Reading the interface of a minibinder for bacterial Fic

The starting design is a helical minibinder of 91 residues that lies across the helices and strands of its target, the bacterial cell filamentation protein Fic. All structures and binding outcomes here are a model's predictions, computed rather than measured.

Target sequence: MQQSNIILYNTPQGQVNIEVVFQGETFWLTQKRMAELFGVEVPAISKHLNNIYETGELQKEATISILETVQNEGSRKVIRKLEFYNLDSVIAVGYSVNSYQATN

Starting binder: ENFSERTLKVFKRFLKKLASFIEDSKEMEKAMKKFKKEFLEAAKTSKNDEELKKRQMKLLRNIFKILMKKLKEEKEKNGLSDEEFNLKFAQ

Here is the predicted structure of the unmutated complex.
């Protein structure tokens, strides 16, 4: 499931905003968007994802896609590879994050 | 507020944001009401945390599947490309 697609968004400010993609019949989200969605910091999302994959709850090959994005850095464009996580990952992370917060 | 109520609130907010892109979503409203009822019922009827997680995650996957189908139908009804549709979510 590694498919490289370039996603370009032109804004008046020149920023590329690539945080949620609807493709096929699922959403793909970055860790940054998941952090915003669940009200936590990105390192917390990363920690929960690592645990989910290490325990085998989900498989990386089935739930992660790498997309190429174009970002403006001053007067030049730079291509960045960014990991997107499908809805199964988002659900698993959201459930895990809320379980942790409940115990605090 | 217990775990199930907090978890439901977070995902319901996400679902409602996405559903806002669907015009005349009475069917989606009905599905959301059923989902909420079943999600909370699992908290009352599950024998342990493992069974609760399995049931609630299945309910989440099902309601998102319904939402995805509705969003795909909305995209097709409006004749939008993938890029045009995704720009709606960039906000």
């Amino acid at each position: 499931m590694q498919q490289s697609n370039i996603i370009l968004y032109n804004t008046p400010q020149g920023q590329v905003n690539i945080e949620v993609v609807f493709q096929g019949e699922t959403f793909w989200l970055t860790q940054k968007r998941m952090a915003e969605l669940f009200g936590v910091e990105v390192p917390a999302i990363s920690k929960h994802l690592n645990n989910i994959y290490e325990t085998g709850e989900l498989q990386k090959e089935a739930t992660i896609s790498i997309l190429e994005t174009v970002q403006n850095e001053g007067s030049r464009k730079v291509i960045r590879k960014l990991e997107f996580y499908n809805l199964d990952s988002v659900i698993a992370v959201g459930y895990s994050v809320n379980s942790y917060q409940a115990t605090n | 507020e217990n775990f199930s109520e907090r978890t439901l609130k977070v995902f319901k907010r996400f679902l409602k944001k996405l559903a806002s892109f669907i015009e005349d979503s009475k069917e989606m409203e009905k599905a959301m009401k059923k989902f909420k009822k079943e999600f909370l019922e699992a908290a009352k009827t599950s024998k342990n945390d493992e069974e609760l997680k399995k049931r609630q995650m299945k309910l989440l996957r099902n309601i998102f599947k319904i939402l995805m189908k509705k969003l795909k139908e909305e995209k097709e009804k409006n004749g939008l490309s993938d890029e045009e549709f995704n720009l709606k979510f960039a906000q």

On the binder's first helix, Phe3 rests against target Tyr95 and Asn98, Phe11 sits among target Phe38, Ile91 and Gly94, and Phe14 meets target Leu29 and Leu37. The third helix covers target Tyr95, Ile91 and Phe27, with a salt bridge near each end. The fourth reaches the target's Tyr9 loop and Phe22 strand. Each step swaps binder residues in the best design so far and is compared with that design.

1. K72R leaves computed binding about the same. On the third helix, arginine keeps the salt bridge that lysine makes with target Glu25, so either positive side chain seems to serve. The swap is not kept.

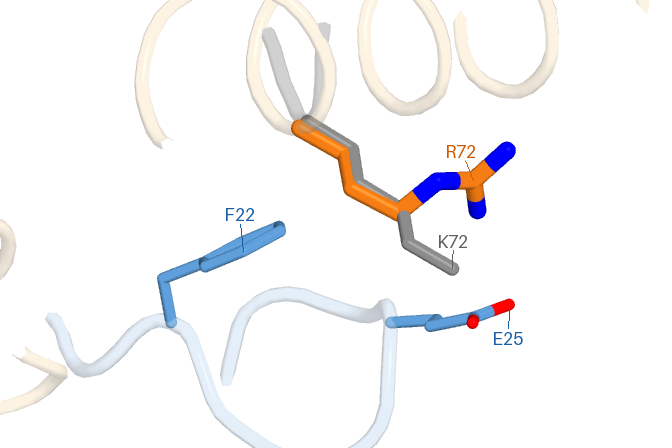
K72R beside target Phe22 and Glu25, with the old side chain gray, the new one orange and target residues blue. Here and below, any dashes link polar atoms that lie close in one sampled model; only those that persist from model to model count as bonds in the text.

2. M68W with A90Y is predicted to be harmless, but brings no gain and is dropped. On the third helix, tryptophan adds a hydrogen bond to the backbone of target Gly24 while giving up target Phe22 and Leu87. On the fourth, tyrosine reaches target Tyr9, Asn17 and Ile18. The salt bridge to target Glu25 disappears, so gains and losses may cancel.

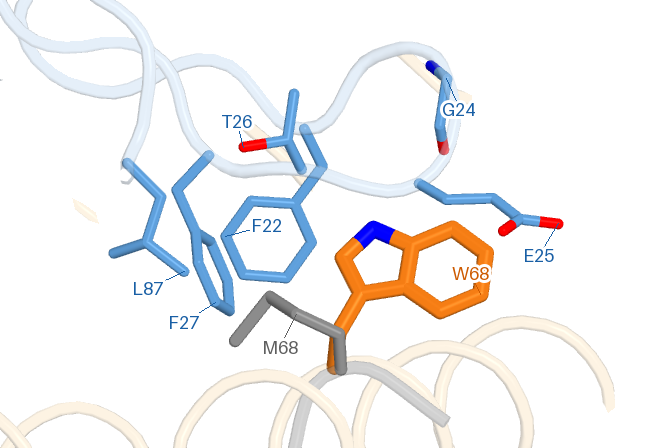
M68W among target Phe22, Gly24, Glu25, Thr26, Phe27 and Leu87.

3. F11L makes predicted binding much weaker. Phenylalanine on the first helix spans target Phe38, Ile91 and Gly94, whereas leucine reaches only Phe38. Both are hydrophobic, which suggests that this pocket needs the size and flat shape of the ring. The binder retains Phe11.

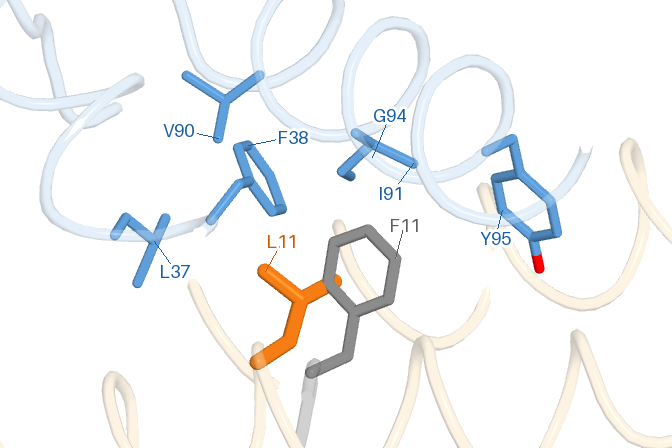
F11L with target Phe38, Ile91, Gly94 and their neighbors.

4. With T7S and F11V, computed binding goes down sharply, and both are discarded. The model cannot place this binder reliably, so its new contacts are unknown. Binder Thr7 only grazes the target beforehand, making the lost Phe11 ring the likelier cause, though the pair does not separate the two.

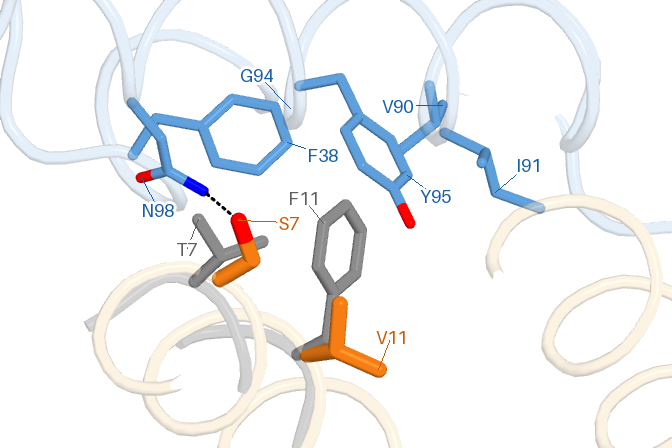
F11V and T7S with target Phe38, Ile91, Gly94, Tyr95 and Asn98.

5. V10I plus F89L makes little difference to predicted binding, and neither is adopted. Isoleucine on the first helix touches target Phe38 just as valine does. Leucine on the fourth largely loses the ring's hold on target Phe22 and Phe27, a loss perhaps offset by new hydrogen bonds from the first helix to target Asn98.

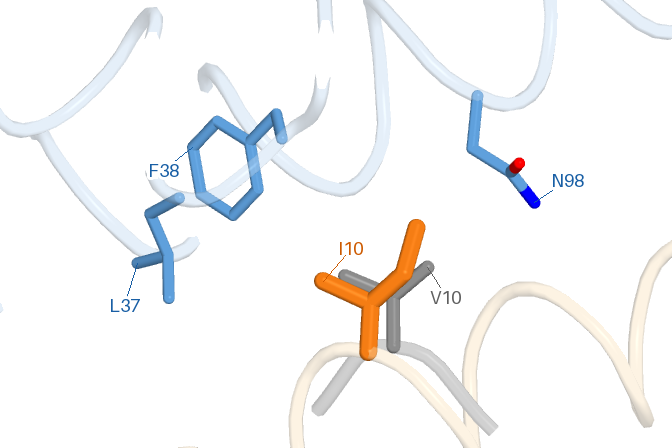
V10I near target Leu37, Phe38 and Asn98.

6. F3I and F11E give a design far less likely to bind, by the model, and it is set aside. No dependable pose emerges. The first helix loses two aromatic rings, and glutamate would bring a charge into the nonpolar pocket by target Phe38 and Ile91, where shedding water is probably costly.

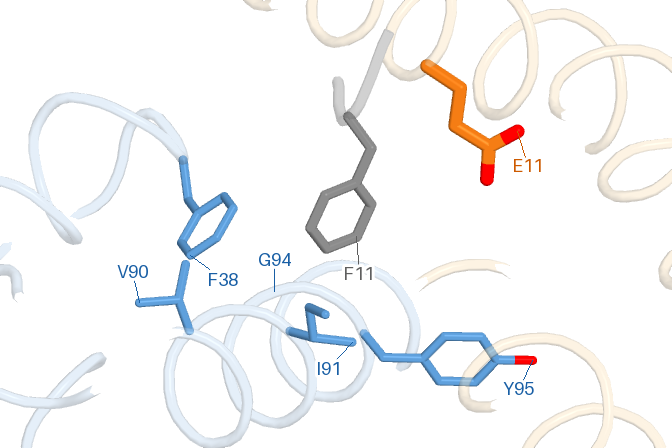
F11E laid onto the earlier design's pose, with target Phe38, Val90, Ile91, Gly94 and Tyr95.

7. After K72M, computed binding holds steady. Methionine gives up the salt bridge to target Glu25 and leans on target Phe22 instead. Either the bridge contributes little or nonpolar packing makes up for it. Lysine stays.

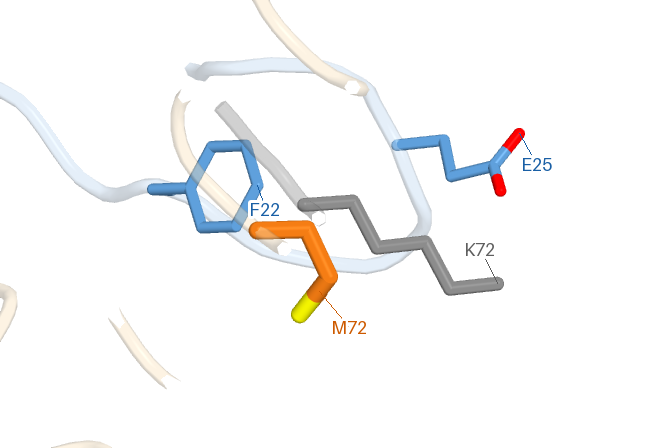
K72M next to target Phe22 and Glu25.

8. R6F together with F11L is predicted to be harmful and is not carried forward. The binder shifts, and leucine again touches only target Phe38. Binder Phe6 lies against target Val97 and Asn98, replacing arginine's hydrogen bond to the Asn98 backbone. The drop is smaller than with F11L alone, so R6F may compensate in part.

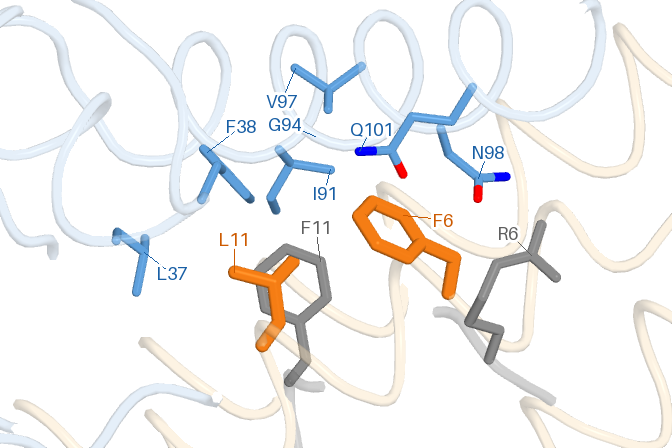
F11L and R6F, with the old binder laid onto the new pose, near target Phe38, Ile91, Val97 and Asn98.

9. E83A has no clear effect on predicted binding. This fourth-helix glutamate only brushes target Leu8 and Tyr9, and alanine still brushes Tyr9, so there is apparently little to lose. The best design so far is unchanged.

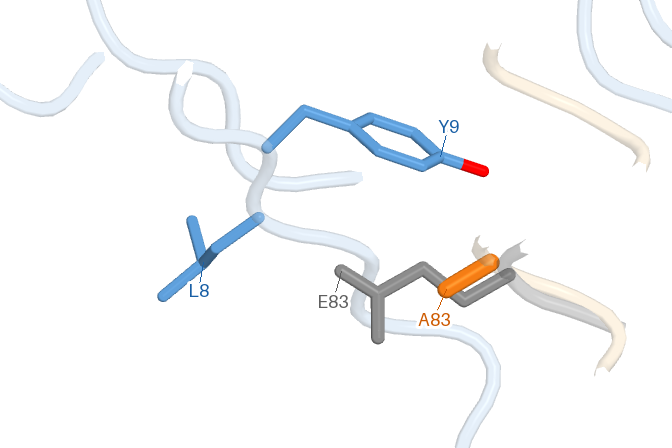
E83A beside target Leu8 and Tyr9.

10. E83D is predicted to be harmless. The shorter aspartate settles against target Tyr9, yet the added contact brings no evident benefit, consistent with a tolerant position at the rim. Glutamate remains.

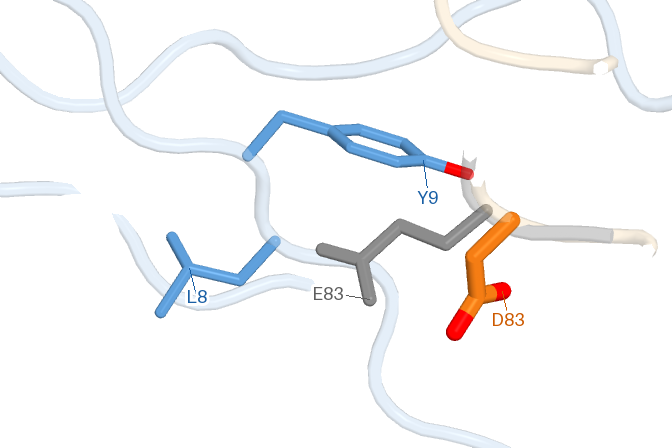
E83D beside target Leu8 and Tyr9.

11. With Q56S, computed binding goes down. Glutamine on the third helix both hydrogen bonds to target Tyr95 and lies against it, while serine keeps only the bond. Binder Met57 also loses target Ala92. The lost packing seems to outweigh gains elsewhere, including a salt bridge to target Asp88, and glutamine is retained.

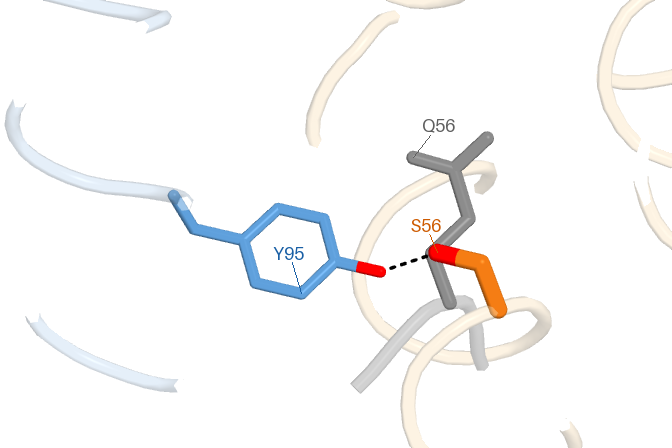
Q56S with target Tyr95.

12. A90N makes predicted binding stronger. Alanine on the fourth helix scarcely reaches target Asn17, but asparagine fits against target Ile18 and Val20 and hydrogen bonds to the backbone of Glu19 and Val20. An amide can both donate and accept hydrogen bonds, which probably suits the exposed backbone where this strand begins. This becomes the best design so far.

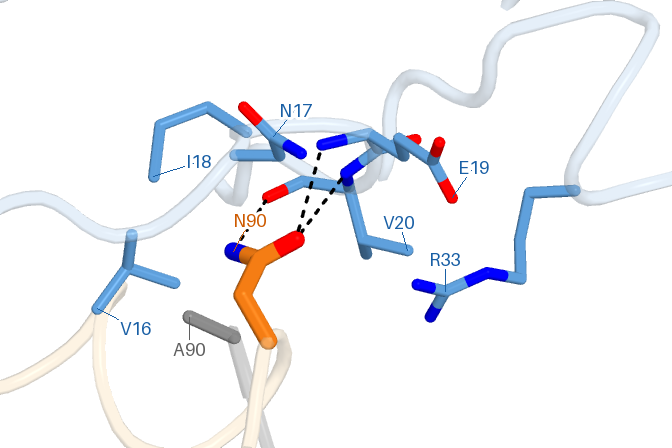
A90N with target Asn17, Ile18, Glu19, Val20 and nearby residues.

13. Combining M57W and N90I leaves the design less likely to bind, by the model, so neither is kept. Tryptophan on the third helix adds a hydrogen bond to target Asp88, while isoleucine forfeits asparagine's backbone bonds and meets target Tyr9. The pose also moves. The lost bonds, the added bulk or both could be responsible.

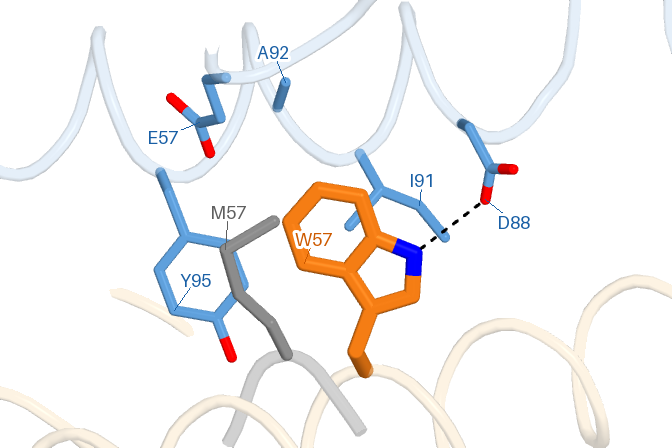
M57W among target Glu57, Asp88, Ile91, Ala92 and Tyr95.

14. D82L leaves predicted binding roughly where it is and is not adopted. Aspartate on the fourth helix hardly meets target Tyr9, whereas leucine rests on target Phe22. The contacts do not explain why this nonpolar pairing brings no gain.

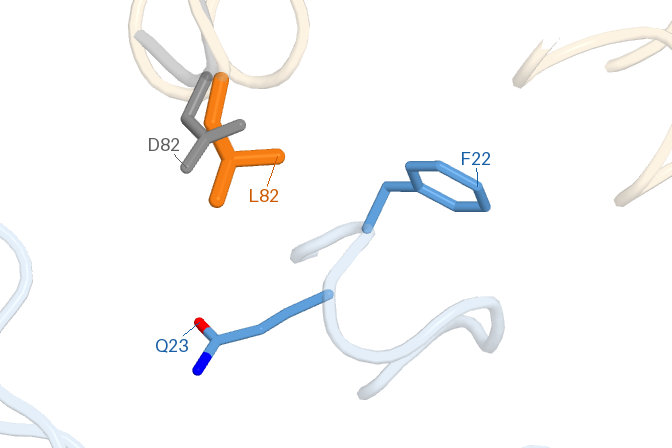
D82L near target Phe22 and Gln23.

15. F14L with F89D sends computed binding down, and both phenylalanines stay. In a shifted pose, binder Leu14 keeps target Leu37 but trades Leu29 for Phe27. Binder Asp89 loses the ring's contacts with target Val20, Phe22 and Phe27. A charge plausibly suits that greasy patch poorly, though neither swap is tested alone.

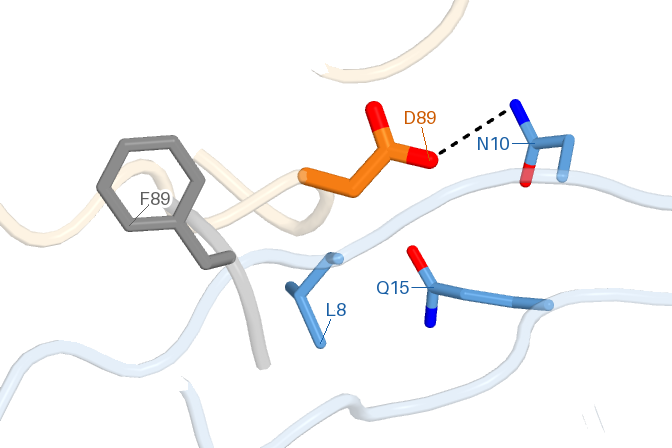
F89D, with the old binder laid onto the new pose, near target Leu8, Asn10 and Gln15.

16. F3Y is about as likely to bind as the best design so far, by the model. The ring keeps target Ser99 and exchanges Tyr95 and Asn98 for Tyr100, apparently an even trade at the start of the first helix. The swap is dropped.

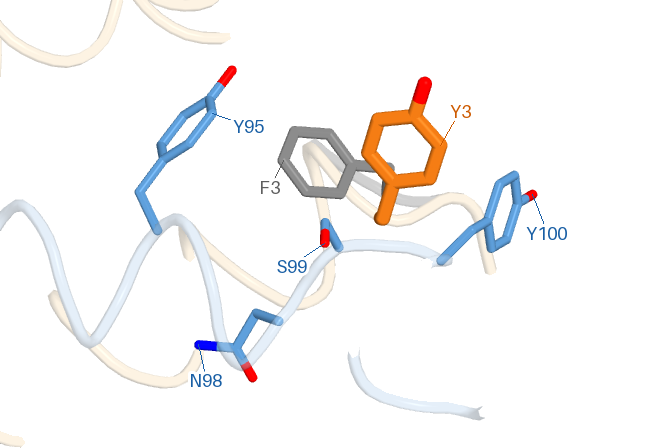
F3Y with target Tyr95, Asn98, Ser99 and Tyr100.

17. T7I plus M57V is predicted to be helpful, and both are kept. Isoleucine presses against target Tyr95 and Asn98, which threonine only skims. Valine preserves methionine's contacts with target Ile91 and Tyr95 but releases Ala92. Binder Leu60 now reaches target Tyr95, and binder Phe11 adds target Val90, although some contacts elsewhere lapse. A snugger nonpolar fit along this target helix may explain the gain, but neither swap can be credited alone.

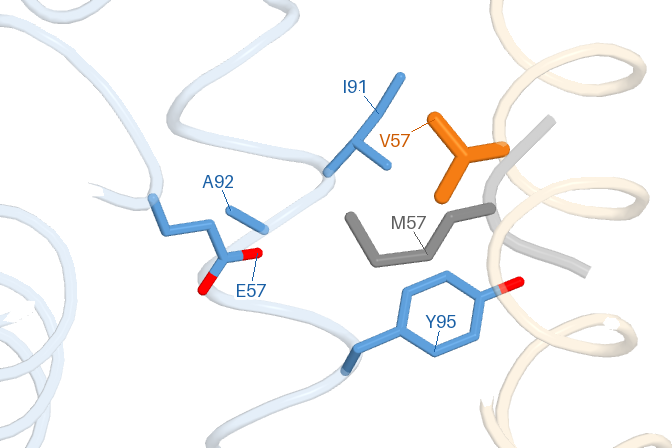
M57V among target Glu57, Ile91, Ala92 and Tyr95.

The best design overall carries T7I, M57V and A90N, with stronger predicted binding than the start and a confidently modelled interface.

Final binder: ENFSERILKVFKRFLKKLASFIEDSKEMEKAMKKFKKEFLEAAKTSKNDEELKKRQVKLLRNIFKILMKKLKEEKEKNGLSDEEFNLKFNQ

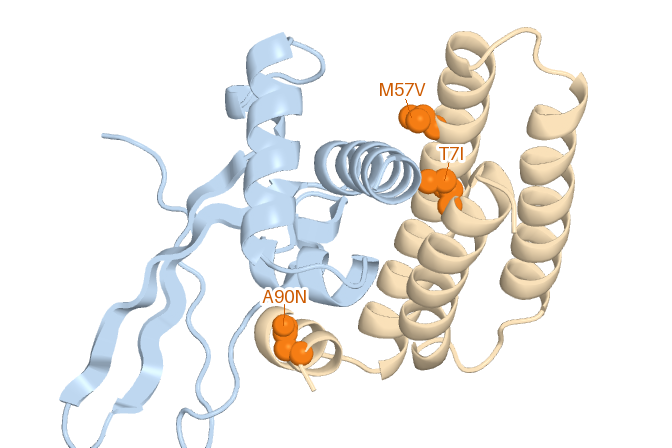
The whole final complex, with the target pale blue, the binder pale orange and the side chains changed by T7I, M57V and A90N as orange spheres.

The predictions favor a binder that covers the nonpolar face of the target's helices. Binder position 11 has the clearest preference, a phenylalanine ring between target Phe38, Ile91 and Gly94. Around target Tyr95, the model favors binder Ile7 and Val57 as a pair, along with Gln56, which is long enough to pack as well as hydrogen bond. At binder position 90 it favors asparagine, whose amide meets the backbone of target Glu19 and Val20. Binder positions 14 and 89 seem best left hydrophobic, though that evidence comes from paired swaps.

Binder positions 72, 82 and 83 tolerate the changes tried, and new contacts there do not raise computed binding. The predictions argue against shrinking or charging binder position 11 and against cutting Gln56 back to serine. Less directly, they also caution against a charge at binder position 89 and against combining a bulky residue at 57 with loss of the amide at 90.